Interviewer: The target is bacterial acetolactate synthase: MQSLQKNPQVILELAVRNHPGVMTHVCGLFARRAFNVEGILCMPLKDGTQSRIWLLVADDQRLVQMISQVEKLEDVLQVKRHNEDMRVFEQLEAFFQ

The starting minibinder is: GIEFEGLSEEEERIAREKLDRHPILRRFVEAASRSGARARIHVFKNADGKPVLVIDVSPAPPQ

Co-folded model of the target and the binder:
Amino acid sequence: MQSLQKNPQVILELAVRNHPGVMTHVCGLFARRAFNVEGILCMPLKDGTQSRIWLLVADDQRLVQMISQVEKLEDVLQVKRHNEDMRVFEQLEAFFQ
Amino acid sequence: GIEFEGLSEEEERIAREKLDRHPILRRFVEAASRSGARARIHVFKNADGKPVLVIDVSPAPPQ
Repeated sequence: MQSLQKNPQVILELAVRNHPGVMTHVCGLFARRAFNVEGILCMPLKDGTQSRIWLLVADDQRLVQMISQVEKLEDVLQVKRHNEDMRVFEQLEAFFQ
Repeated sequence: GIEFEGLSEEEERIAREKLDRHPILRRFVEAASRSGARARIHVFKNADGKPVLVIDVSPAPPQ
């Protein structure tokens, strides 16, 4: 029986306060746990008080626990989980309009 | 523009490969470039040694 050639991917969208060190805290959490992260996107929002962080991650059994830990970070306001599809791409592109 | 500043040749190769393999990452960088924002690209490794691509967008530089 042939196995699938790649793991399913999940996109985590974080709404964060635009404070120094927030990106370091988020990146550090995933790095310390050897969680499979392919990429991290970060941009500030127009209001200057928040940034948006998008994480491209594997659909790992630990993901629910990781989301809970991310939500506990002081500067993380909200975490949304997305399956990778065209709707997420459209949302991302809209941030640059 | 896209900035590969501070990356080794191997890190730049890894970054380009990940952009090719992951349309969400590539489209993000392309959209930032079209808007005049700067996309700074970094590579770091997880505890298991796997590379992670970080794309950090900043406002467009002054004219």

Designer: All structures here, and all verdicts on whether binding rises, falls or holds, are computed rather than measured.

Interviewer: The first step is L25E. The leucine, in the binder's second helix, rests against target G39, L41 and L56. What happens?

Designer: It scores far below the starting design, which remains our reference, meaning the best design so far. No reliable bound arrangement emerges, probably because a charged glutamate is costly to bury against those leucines.

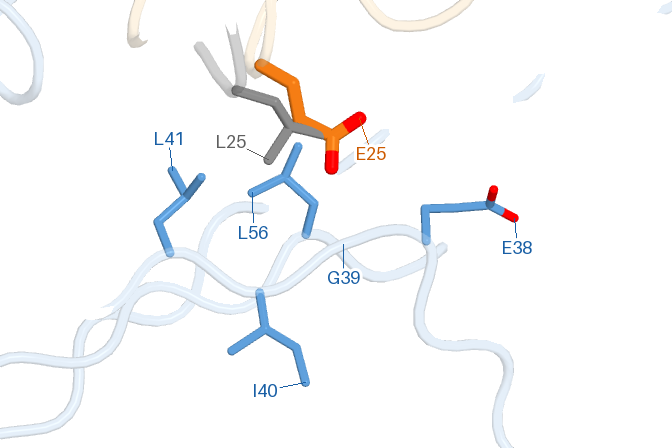
L25E with target E38, G39, I40, L41 and L56, showing the old side chain in gray, the new one in orange and target residues in blue. Here and below, any dashes link polar atoms that lie close in one sampled model; some don't hold up in repeat predictions, and the text doesn't count them.

Interviewer: What about E17D, at a first-helix position with no steady hold on the target?

Designer: It scores about level with the reference and is not kept. Aspartate makes no lasting contact either, so shortening this acid seems to matter little.

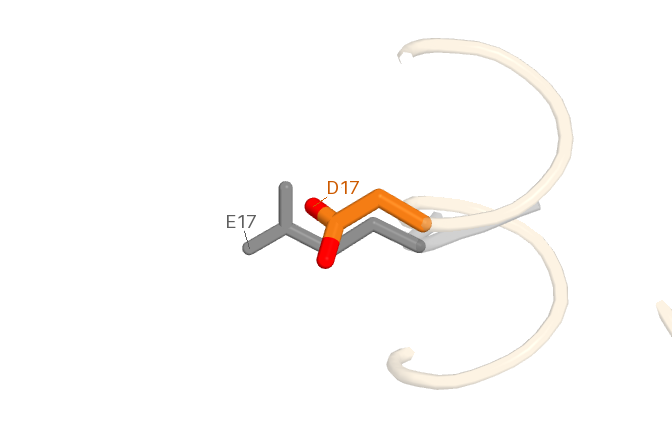
E17D, with no target residue near enough to draw.

Interviewer: And L25F, back at the leucine touching target G39, L41 and L56?

Designer: That scores above the reference and takes its place. Phenylalanine keeps those partners and adds target E38. Binder I24 shifts from target L56 to L41, while binder R27 and A31 reach target M86 and E93, respectively. The larger nonpolar side chain probably fills this patch better.

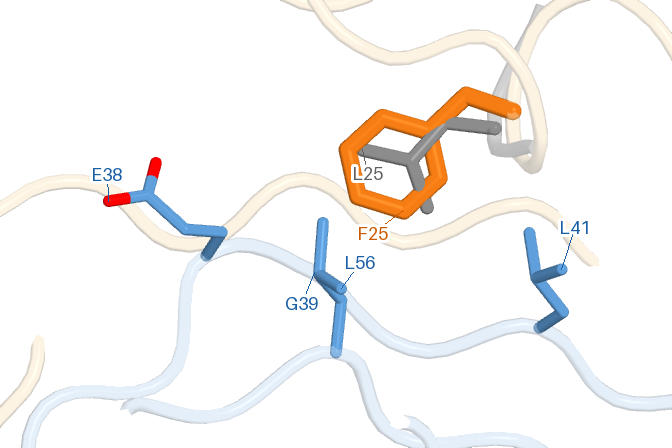
L25F among target E38, G39, L41 and L56.

Interviewer: Binder A31, in the second helix, now touches target E93 and F96. How does A31L fare?

Designer: About evenly, so alanine stays. Leucine also reaches target L92, but contacts elsewhere come and go, and binder I24 loses target L41. The gains and losses may cancel.

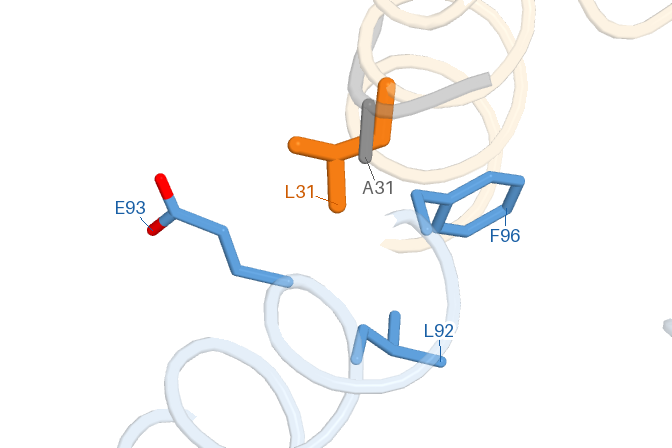
A31L beside target L92, E93 and F96.

Interviewer: This step pairs A32Y with I55T. The second-helix alanine lies against target F96. The isoleucine, in the second strand, touches target L41 and forms backbone hydrogen bonds with target I40 and C42.

Designer: The pair falls far below the reference and is dropped, with no convincing complex predicted. Tyrosine may crowd target F96, and threonine offers target L41 less nonpolar surface, but this step cannot separate the two.

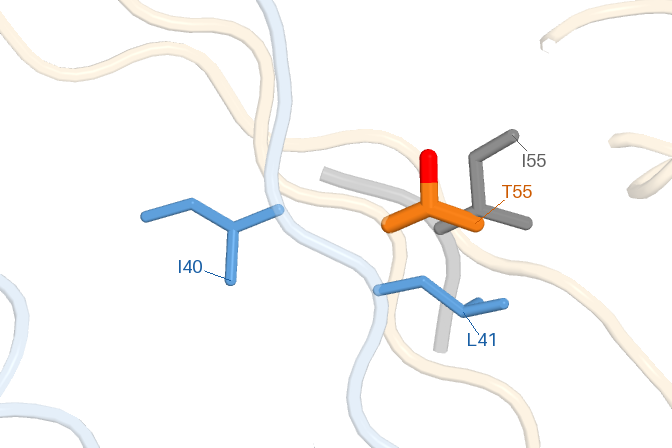
I55T with target I40 and L41.

Interviewer: What does N46D do? That first-strand asparagine has no stable target contact in the reference.

Designer: The design scores much the same, and the reference stands. Aspartate finds no steady partner either, which may be why the added charge is tolerated.

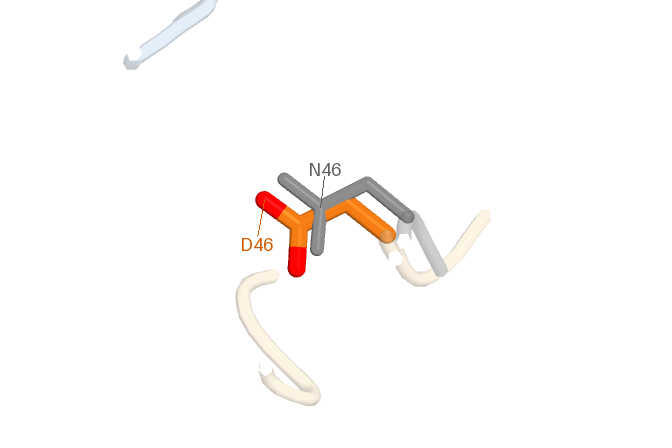
N46D, with no target residue within drawing distance.

Interviewer: Now I24D with F25L, both in the second helix. The isoleucine touches target I11, L41, F89 and L92, and the phenylalanine meets target E38, G39, L41 and L56.

Designer: Together they score far below the reference, and neither is kept. The binder cannot be placed with confidence. Since the starting design docks with leucine at position 25, I mainly suspect the aspartate, a charge in a hydrophobic cluster, although it is not tested alone.

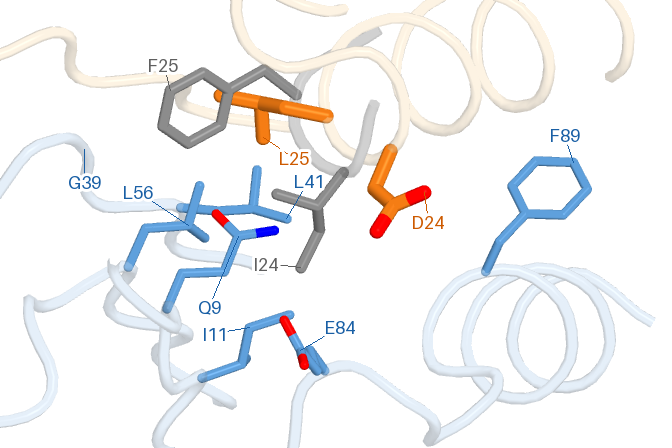
I24D and F25L with target Q9, I11, G39, L41, L56, E84 and F89.

Interviewer: How about H22Y? The histidine sits in the loop before the second helix, against target E38 and L56.

Designer: It roughly ties with the reference and is not adopted at this step. Tyrosine keeps both contacts and hydrogen-bonds to target E38. An extra bond can bring little, perhaps because both groups give up water to form it.

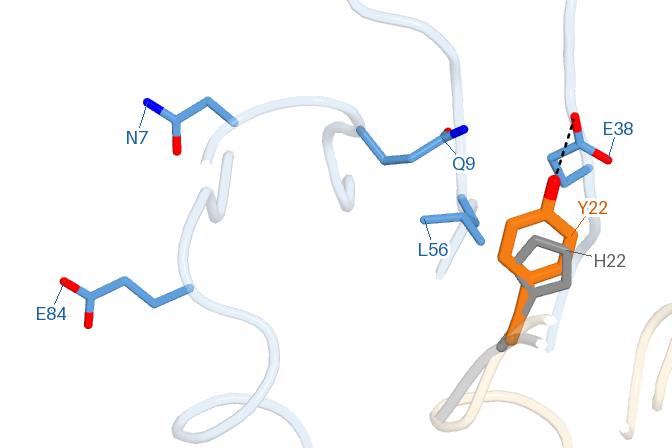
H22Y near target N7, Q9, E38, L56 and E84.

Interviewer: And A32Y alone, at the alanine facing target F96?

Designer: Far below the reference, so it is discarded. Tyrosine still touches target F96, but binder P23, I24 and V57 lose target F89, L41 and F96, respectively. The bulky ring probably pries apart a close fit. This replacement could account for the earlier paired result, leaving the effect of I55T unknown.

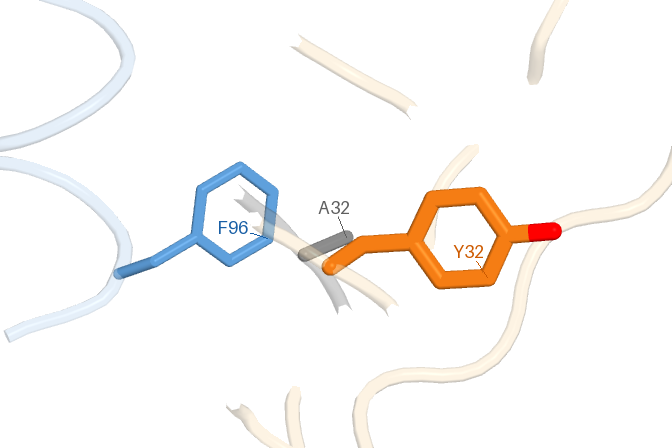
A32Y next to target F96.

Interviewer: Next is L53P, in the second strand, where the leucine's backbone hydrogen-bonds to the backbones of target E38 and I40.

Designer: It scores below the reference, and leucine stays. Proline keeps the bond to target I40 and lies against target E38 and G39, but the backbone bond to E38 disappears. Binder K18 also loses its bond to that residue's backbone, and binder F25 stops touching it. Proline has no amide hydrogen to donate, which likely frays the strand pairing.

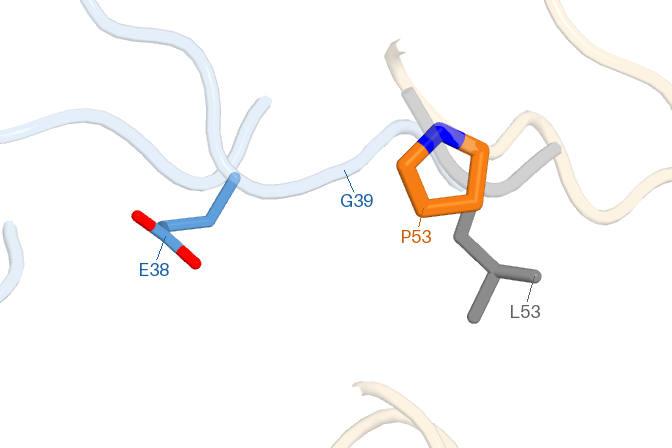
L53P alongside target E38 and G39.

Interviewer: What comes of I24A, at the isoleucine among target I11, L41, F89 and L92?

Designer: The design lands far below the reference and is set aside. Alanine retains only target F89, and neighbouring contacts shift, with binder F25 trading target E38 for F89. No charge is introduced here, so this position appears to need nonpolar bulk.

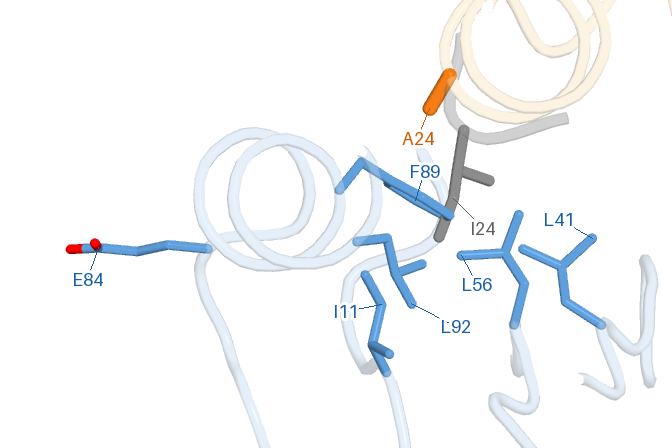
I24A with target I11, L41, L56, E84, F89 and L92.

Interviewer: Now H22Y comes with V57A. The histidine touches target E38 and L56. The valine, in the loop after the second strand, meets target M43 and F96 and shares a backbone hydrogen bond with target C42.

Designer: This scores above the reference, and both replacements carry forward. Tyrosine contacts target Q9, E38 and L56 and hydrogen-bonds to E38, while alanine preserves the valine's contacts. Because H22Y alone scores level, the gain seems to come from V57A or from the combination. The contacts do not explain why a smaller side chain would help.

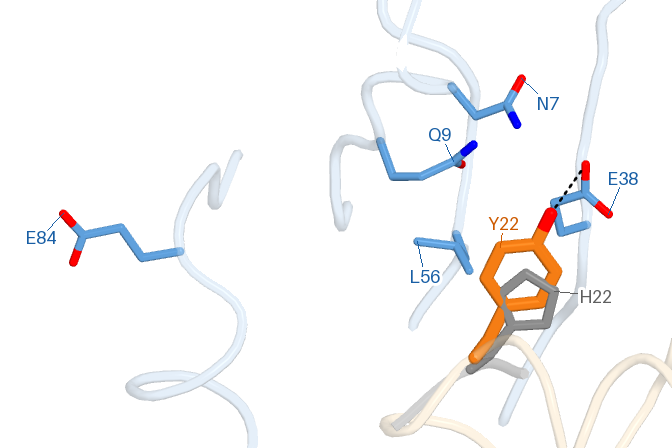
H22Y with target N7, Q9, E38, L56 and E84.

Interviewer: What about F28K with N46Y? The second-helix phenylalanine touches target L41, C42, M43, W54, L92 and F96. In this reference, the asparagine hydrogen-bonds to the backbone of target F35.

Designer: They score far below the reference and are dropped, with no dependable placement of the binder. Lysine in such a hydrophobic site is the likelier cause, though the tyrosine may contribute.

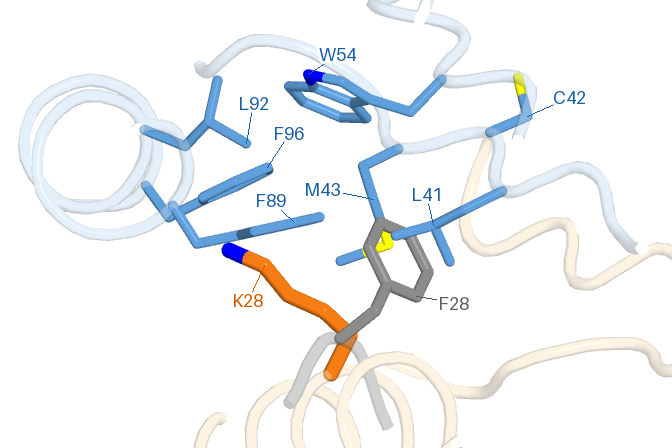
F28K among target L41, C42, M43, W54, F89, L92 and F96.

Interviewer: And K50R, at a second-strand lysine with no persistent target contact?

Designer: It comes out about even, so lysine remains. Arginine reaches target N36, but that contact, probably peripheral, seems to add little.

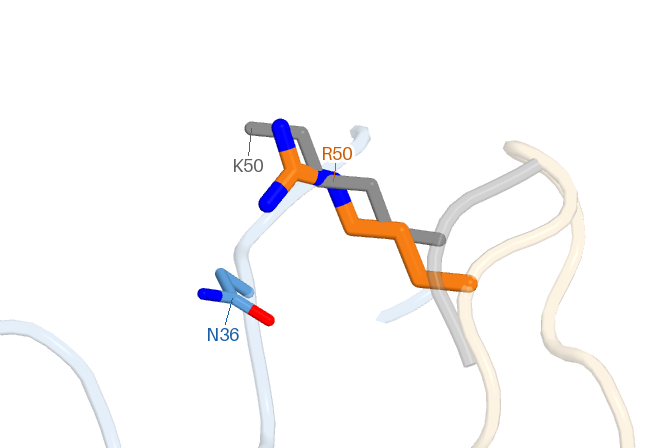
K50R beside target N36.

Interviewer: Binder D48, in the loop between the strands, leans on target A34. What does D48A change?

Designer: Hardly anything, and the reference holds. Alanine still touches target A34, and binder N46 picks up target A31. The acidic group appears dispensable.

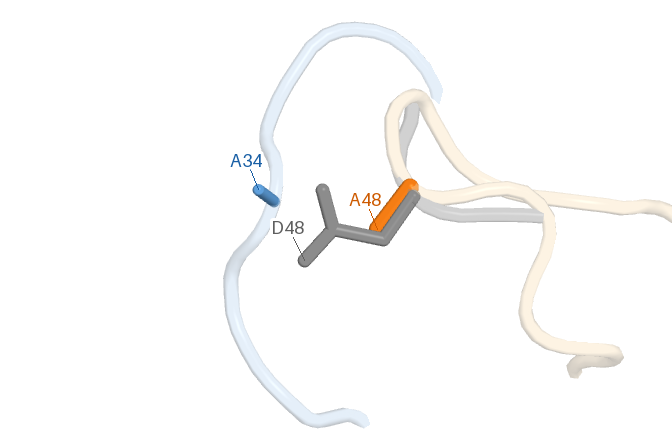
D48A near target A34.

Interviewer: This step combines A31L with K45R. The alanine meets target E93 and F96, while the first-strand lysine only grazes the target's own A31.

Designer: The pair scores on a par with the reference and is not retained. Leucine again adds target L92, and arginine makes no steady contact. As before, extra bulk at binder position 31 seems tolerated but unrewarded.

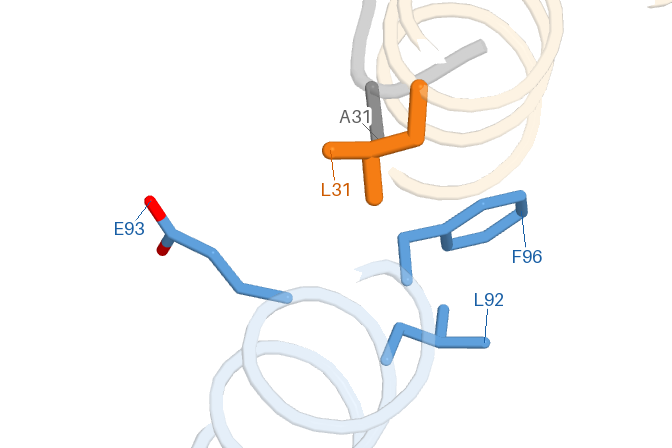
A31L with target L92, E93 and F96.

Interviewer: How does N46D fare with S58E? The asparagine bonds to the backbone of target F35, and the serine, in the binder's tail, brushes target C42, M43 and P44.

Designer: It scores below the reference, so neither is kept. Neither acid holds a steady contact, and binder D48 loses target A34, although binder A37 gains target F96. N46D was neutral earlier, but in a reference with no steady hydrogen bond there to lose. The cost could come from that bond, the glutamate or both.

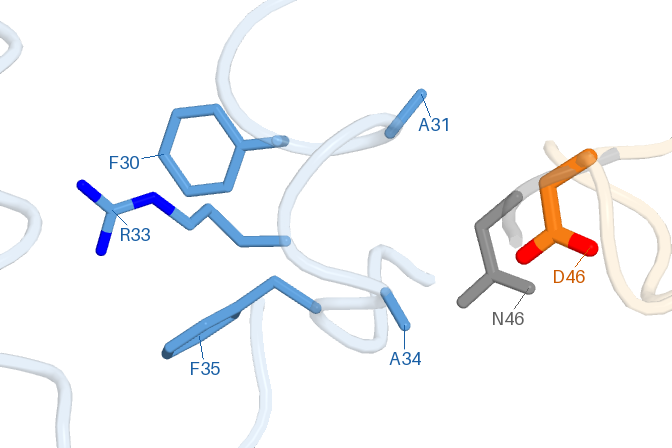
N46D with target F30, A31, R33, A34 and F35.

Interviewer: Which design is best overall?

Designer: The one carrying H22Y, L25F and V57A, which scores far above the start and has a confidently predicted interface: GIEFEGLSEEEERIAREKLDRYPIFRRFVEAASRSGARARIHVFKNADGKPVLVIDASPAPPQ

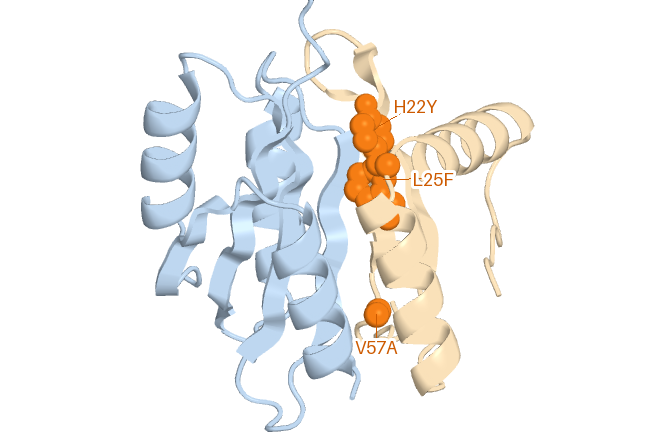
The whole final complex, with the target in pale blue, the binder in pale orange and side chains that differ from the start as orange spheres.

Interviewer: So what does this target want from a binder?

Designer: The predictions favor a helix that presses large hydrophobic side chains onto the surface around target L41, L56, F89, L92 and F96. That means isoleucine at binder position 24 and phenylalanine at 25 and, judging mainly by its contacts, at 28. Binder position 32, facing target F96, does much better as a small alanine than as tyrosine.

They also favor backbone pairing from binder L53, I55 and A57 to target E38, I40 and C42. Tyrosine at binder position 22 and alanine at 57 are favored as a pair, and keeping binder N46 and S58 is the cautious choice. The replacements tried at binder positions 17, 31, 45, 48 and 50 make little difference.

For predicted binding, the things to avoid are charge in the hydrophobic patch, loss of bulk at binder position 24, a large ring at 32 and proline in the pairing strand.